# Shaping an antibody Fv against Elongin-B

A phenylalanine on a β-strand of Elongin-B lies at the heart of this site, touched by loops from both chains of an antibody Fv.

Target sequence: MDVFLMIRRHKTTIFTDAKESTTVYELKRIVEGILKRPPEDQRLFKDDQILEDSKTLGDCGFTNQTARPQAPATIGLAFRINDDVFEQLRIDSFSTPPELPDVMKPQDSGSAASEQGVQ

Starting design: VH: QVQLQQSGPRLVRPSQTLSLTCAISGDSISTIGDWWSWIRQSPSRGLEWLGRTIYQGKWINDYAVSVKSRITVNPDTSRNQFTLQLNSVTPEDTALYYCARLSFVGPGGVFDYWGQGTLVTVSS VL: QSALTQPASVSGSPGQSITISCTGTSSDVGDEYIVSWYQQHPDKAPKVLLYDDSKRPSGVSSRFSGSKSGNTASLTISGLQAEDQADYHCSSMLGFSRSVFGGGTKLTVL

Modelled complex:
Amino acid sequence: MDVFLMIRRHKTTIFTDAKESTTVYELKRIVEGILKRPPEDQRLFKDDQILEDSKTLGDCGFTNQTARPQAPATIGLAFRINDDVFEQLRIDSFSTPPELPDVMKPQDSGSAASEQGVQ
Amino acid sequence: QVQLQQSGPRLVRPSQTLSLTCAISGDSISTIGDWWSWIRQSPSRGLEWLGRTIYQGKWINDYAVSVKSRITVNPDTSRNQFTLQLNSVTPEDTALYYCARLSFVGPGGVFDYWGQGTLVTVSS
Amino acid sequence: QSALTQPASVSGSPGQSITISCTGTSSDVGDEYIVSWYQQHPDKAPKVLLYDDSKRPSGVSSRFSGSKSGNTASLTISGLQAEDQADYHCSSMLGFSRSVFGGGTKLTVL
Repeated sequence: MDVFLMIRRHKTTIFTDAKESTTVYELKRIVEGILKRPPEDQRLFKDDQILEDSKTLGDCGFTNQTARPQAPATIGLAFRINDDVFEQLRIDSFSTPPELPDVMKPQDSGSAASEQGVQ
Repeated sequence: QVQLQQSGPRLVRPSQTLSLTCAISGDSISTIGDWWSWIRQSPSRGLEWLGRTIYQGKWINDYAVSVKSRITVNPDTSRNQFTLQLNSVTPEDTALYYCARLSFVGPGGVFDYWGQGTLVTVSS
Repeated sequence: QSALTQPASVSGSPGQSITISCTGTSSDVGDEYIVSWYQQHPDKAPKVLLYDDSKRPSGVSSRFSGSKSGNTASLTISGLQAEDQADYHCSSMLGFSRSVFGGGTKLTVL
């Protein structure tokens, strides 16, 4: 059965599908092809739990019902930073949109003075 | 702060190619996880998603079925921009065209930054 | 027909609450789709109002809230103000690759 995944680290999101029978190690090989980090430098998470290389995604609780195309499941990703230490898992929020300026209005040198002076 | 700046002609003749450019500042077009999209708007159809390009070790495109035979979205990493080409236009392609970034904070996507819009008229 | 259905228009008086619906109507969207909402004033680009059904970006008033029940997502605007008069759009993924928008809802503040 197909599972649909977002593998996320900091501001990076990888979108991929796999099988329930795909192993965590095989998923790390997909990440390697995209991010150029070998599996031994990767740690994958479901929520706060580390996923073991030999387990299948189905064994880890990813199913066609919980990892759907419209609502993919999230897998956290952390990289090794030295021989003994992995970075802490962190997934960033996207930036908050600023209060939007009105860029659709005509501009001239006089009209920008009051609002642009605040910036 | 991310900004999307659009450029391109506002008048295109029928049967020609509509070509628009979206220049990105404050982000990289090669950011894995950001989807670079084209959307158009008309009174009769509302907002209509046209297509996108993404980078995931390679460039991957997808397009709305309604325009798939006529559309191309091309990334340009050296200029940090992406283009829309829509071939063989008709007056029904007259619309306000937007570029936008789709980002994923959680499992759903959101169009968090939009270009200023370009009204393109297709007419003789 | 769009895979997401919105009412064409809604109206309310200042200080009241209104709700705008967004209903998934195709099998590609299904019951568990995830919606984002956009506010669009005349002659301006849409701006994100809500994402992941109910989350607000920083800078968006807490008067805007979202919920979802079954295949229908809802945007609620409380304490309606004249500045809320705008078009409102919902959007979701169509499959794992494409996006779709609802038809849009014009909100009139009387």

Every structure and binding outcome here is computed, and none is measured. Binder residues carry VH or VL and are numbered sequentially along each chain; all others are the target's. Each design is compared with the working design, the best so far.

## Design 1: VL I34L

VL I34 in CDR-L1 rests against target A71. How does leucine fare there?

Result: Predicted binding is weaker, so isoleucine stays. No reliable pose emerges, but the side chain's branch point may matter beside A71.

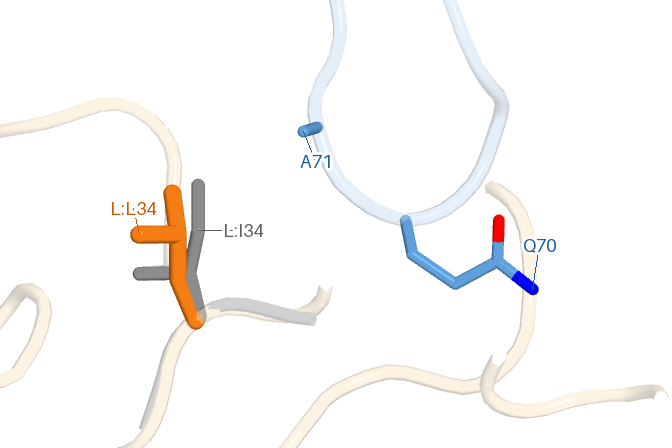
VL I34L near target Q70 and A71, with the old side chain gray, the new one orange and target residues blue. In every panel, a dashed line is a polar contact in that particular model; the text goes by what most predictions agree on, which may be fewer bonds.

## Design 2: VH V105I

VH V105 in CDR-H3 touches S93 and F94, and its backbone hydrogen-bonds to R8. What does isoleucine do?

Result: This is a better predicted binder and becomes the working design. The pose shifts, keeping the S93 and F94 contacts without that hydrogen bond. The extra carbon may fill space beside F94.

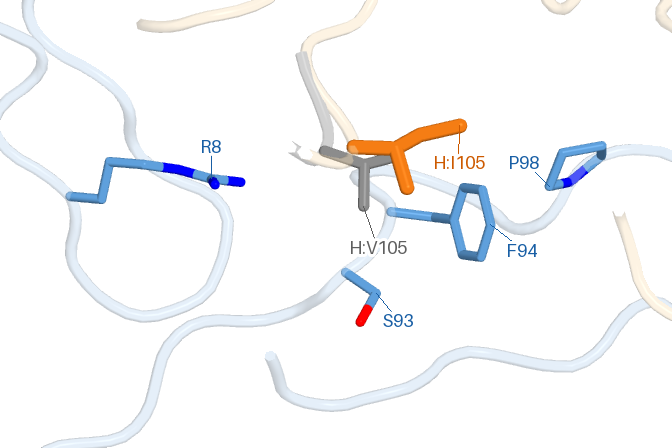
VH V105I with target R8, S93, F94 and P98.

## Design 3: VH F104H

VH F104 in CDR-H3 lies against M6 and F15, with a backbone hydrogen bond to R8. What happens with histidine?

Result: Predicted binding is far weaker, with no dependable pose, and phenylalanine stays. A polar ring probably suits these greasy neighbours poorly.

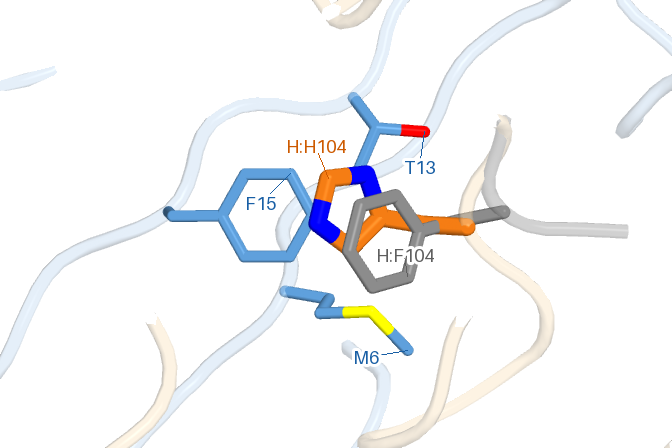
VH F104H with target M6, T13 and F15.

## Design 4: VL S58W

VL S58 in CDR-L2 makes no consistent target contact. What is the effect of tryptophan?

Result: The design scores far below the working design and is dropped. Its placement is uncertain, so contacts cannot explain the loss.

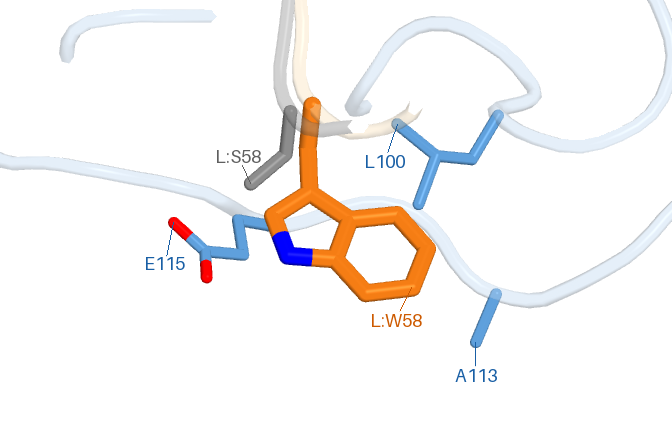
VL S58W with target L100, A113 and E115.

## Design 5: VH P107G and VL G95S

VH P107 in CDR-H3 grazes M6 and P72, while VL G95 in CDR-L3 brushes P69 and Q70. How do glycine and serine compare?

Result: The modelled interaction gets stronger, and both changes carry forward. Both positions still touch only lightly, but in the shifted pose VH I54 meets F15, VL M93 meets Q70, and the VH G106 backbone bonds to R8. Altered loop flexibility may be responsible, though neither change is tested alone.

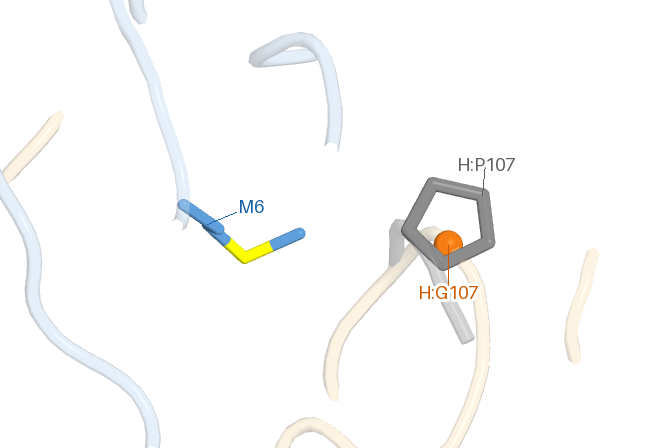
VH P107G beside target M6.

## Design 6: VH F104W

VH F104 still sits on M6 and F15. How does tryptophan's larger ring fare?

Result: The predicted effect is negative, and the change is discarded. Tryptophan keeps the local contacts, but the pose moves, parting VH I54 from F15, VL M93 from P72 and VL F96 from L5. Its bulk probably unsettles the wider fit.

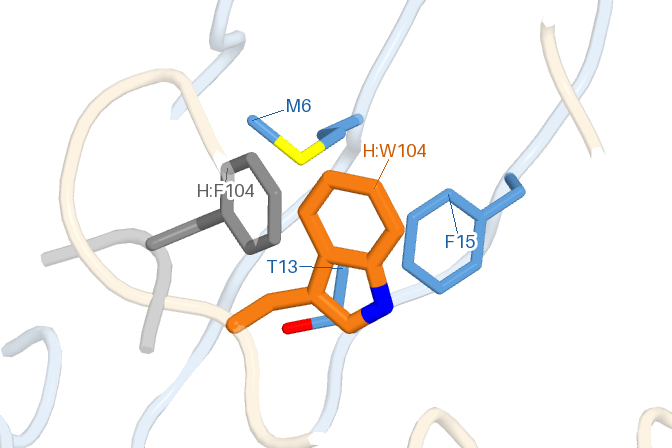
VH F104W with target M6, T13 and F15.

## Design 7: VH G106Y

VH G106 in CDR-H3 hydrogen-bonds to R8 through its backbone. What if it becomes tyrosine?

Result: This is a far poorer predicted binder, so glycine remains. Tyrosine only skims R8, the bond disappears, and contacts elsewhere with F15, P72 and F94 are lost. The loop may need glycine's small size or backbone freedom.

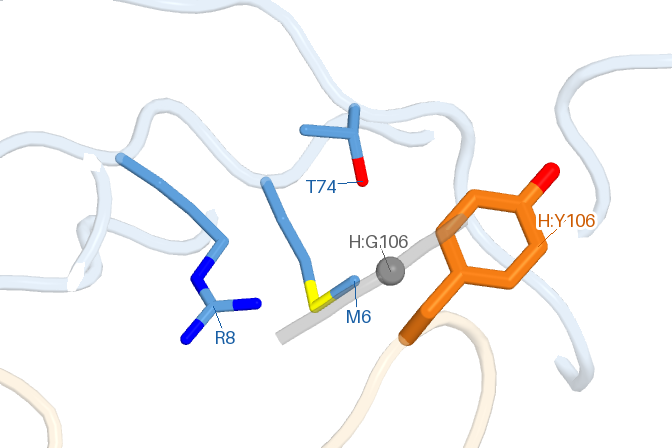
VH G106Y with target M6, R8 and T74.

## Design 8: VL E32Q

VL E32 in CDR-L1 leans on R68, its salt-bridge partner in the starting design. What does neutral glutamine do?

Result: It scores below the working design and is set aside. Glutamine still touches R68, but contacts elsewhere with L5, P72 and S93 drop away. The shifted pose may matter more than charge, since the working design already lacks the salt bridge.

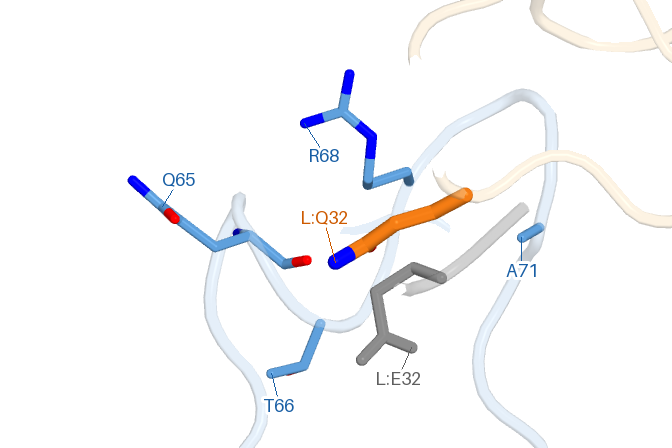
VL E32Q with target Q65, T66, R68 and A71.

## Design 9: VH G106K and VH G107S

VH G106 bonds to R8, and VH G107 lightly touches M6 and P72. What follows when both gain side chains?

Result: The modelled interaction gets much weaker, and both glycines stay. No trustworthy pose is found. Crowding at VH 106 would fit design 7, but either change could contribute.

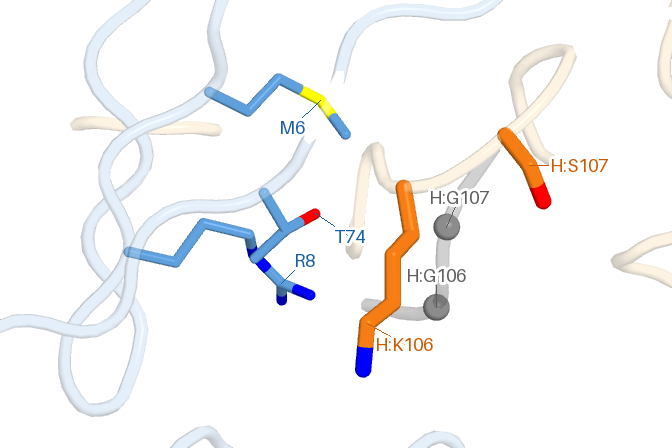
VH G106K and VH G107S with target M6, R8 and T74.

## Design 10: VL S27H and VL F96L

VL S27 in CDR-L1 has no stable contact. VL F96 in CDR-L3 nestles among F4, L5, F15, T16, P69 and P72. How do histidine and leucine perform?

Result: Predicted binding is much weaker, the pose is unresolved, and neither change is kept. Leucine plausibly underfills the ring's broad nonpolar seat, although histidine may share the blame.

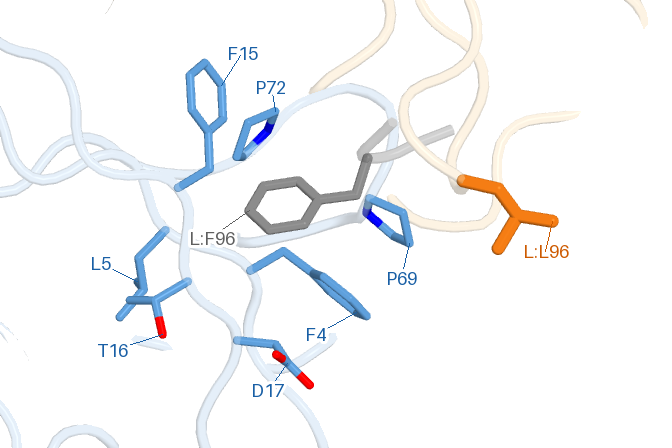
VL F96L among target F4, L5, F15, T16, P69 and P72.

## Design 11: VH F104M and VH I105Y

VH F104 covers M6 and F15, VH I105 meets S93 and F94, and both backbones now bond to R8. What do methionine and tyrosine bring?

Result: The predicted effect is strongly negative, and the pair is dropped. With no settled pose, methionine's flexibility and tyrosine's bulk are only possible causes.

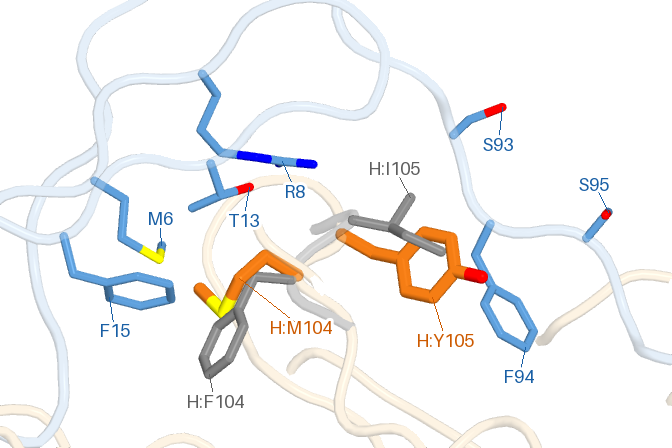
VH F104M and VH I105Y with target M6, R8, F15, S93 and F94.

## Design 12: VH I32S and VH V110G

VH I32 in CDR-H1 touches T12 and pairs backbones with T13. VH V110 in CDR-H3 contacts F94. What happens when both shrink?

Result: The design scores far below the working design, which stands. No convincing pose appears. Lost nonpolar packing at either position, or both, is a likely cause.

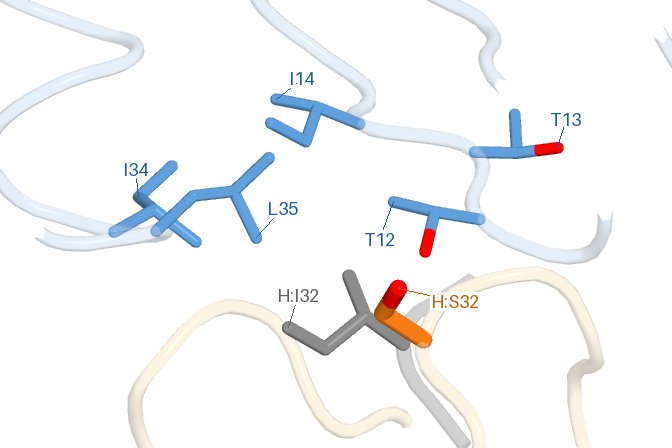
VH I32S with target T12, T13, I14, I34 and L35.

## Design 13: VH L102R and VL E32K

VH L102 in CDR-H3 has no lasting target contact, and VL E32 lies against R68. What do two positive side chains do?

Result: Predicted binding is stronger, and both join the working design. The arginine finds no steady partner, while the lysine touches R68 despite their like charges. The shifted pose loses the VH G106 bond to R8, and VL F96 loses its L5 contact and backbone bond to P69. These contacts do not explain the gain.

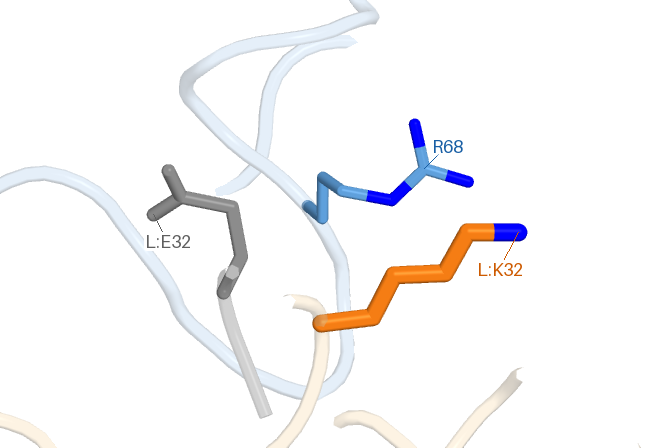
VL E32K beside target R68.

## Design 14: VH F104V

VH F104 holds its ring against M6 and F15. How does the smaller, branched valine compare?

Result: The predicted effect is positive, and valine is adopted. It retains those contacts and the R8 backbone bond, and in a shifted pose also presses against R8 and T13. A compact nonpolar group probably lets the loop sit closer to the strands.

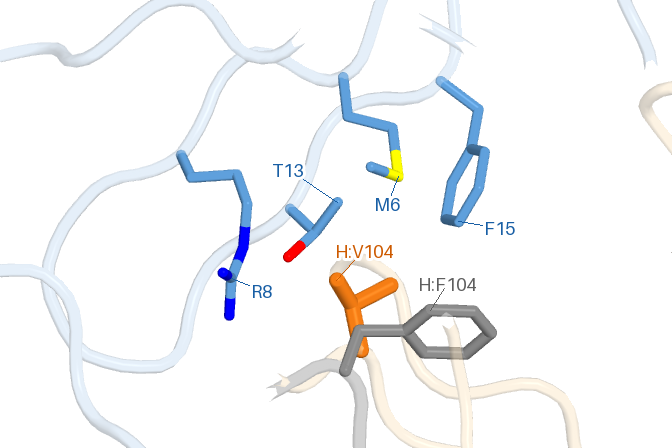
VH F104V with target M6, R8, T13 and F15.

## Design 15: VL S58L

VL S58 now grazes P98. What does leucine do there?

Result: Predicted binding is about the same, so serine stays. Leucine brushes L100, and the pose shifts to bring VL K47 against P101 and VL E83 against V103. These peripheral contacts apparently add little.

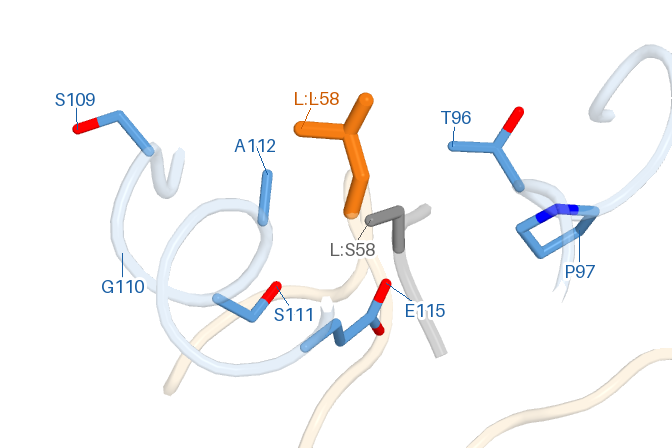
VL S58L with target T96, P97, S109 and E115.

## Design 16: VH I105K and VL S58T

VH I105 rests on S93 and F94, while VL S58 just reaches P98. How do lysine and threonine fare?

Result: This is a much poorer predicted binder, without a reliable pose, and both changes are discarded. A charge beside F94 may be costly, though threonine's part is not isolated.

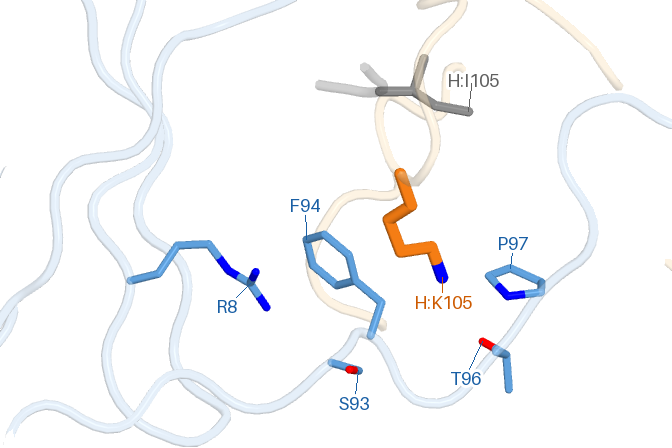
VH I105K with target R8, S93 and F94.

## Design 17: VH V104T

VH V104 touches M6, R8, T13 and F15. What happens when threonine replaces one methyl group with a hydroxyl?

Result: The modelled interaction gets weaker, and valine remains. Threonine keeps the other contacts but loses F15 as the pose shifts. The shapes are similar, so polarity is the likely cause.

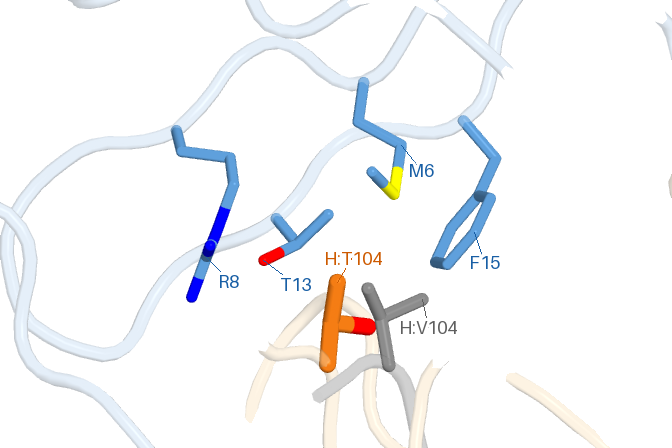
VH V104T with target M6, R8, T13 and F15.

## The final design

Design 14 is the best overall, a far better predicted binder than the start, with a confidently modelled interface. It carries VH L102R, VH F104V, VH V105I, VH P107G, VL E32K and VL G95S.

Final sequence: VH: QVQLQQSGPRLVRPSQTLSLTCAISGDSISTIGDWWSWIRQSPSRGLEWLGRTIYQGKWINDYAVSVKSRITVNPDTSRNQFTLQLNSVTPEDTALYYCARRSVIGGGGVFDYWGQGTLVTVSS VL: QSALTQPASVSGSPGQSITISCTGTSSDVGDKYIVSWYQQHPDKAPKVLLYDDSKRPSGVSSRFSGSKSGNTASLTISGLQAEDQADYHCSSMLSFSRSVFGGGTKLTVL

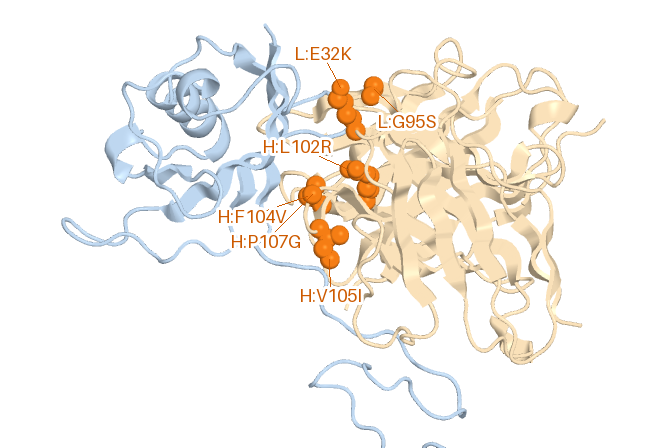
The final complex, with the target pale blue, the binder pale orange and side chains that differ from the start as orange spheres.

## What Elongin-B wants from a binder

The predictions favor close packing around two target phenylalanines. F15 is surrounded by VH W35, VH I54, VH Q56, VH V104 and VL F96, while F94 meets VH I105, VH V110, VH D112 and VL P57. In the final model, backbone hydrogen bonds tie VH I32 and VH G33 to T13, VH V104 and VH G106 to R8, and VL F96 to P69.

The clearest predicted preferences are compact, nonpolar valine at VH 104, isoleucine at VH 105 and VL 34, and glycine at VH 106. Paired changes suggest, less firmly, keeping an aromatic ring at VL 96 and nonpolar side chains at VH 32 and VH 110. VH G107 with VL S95, and VH R102 with VL K32, are supported only as pairs, and a salt bridge to R68 appears unnecessary.

The predictions disfavor polar or oversized groups at VH 104, bulk at VH 106, tryptophan at VL 58 and, more tentatively, a charge or large ring at VH 105.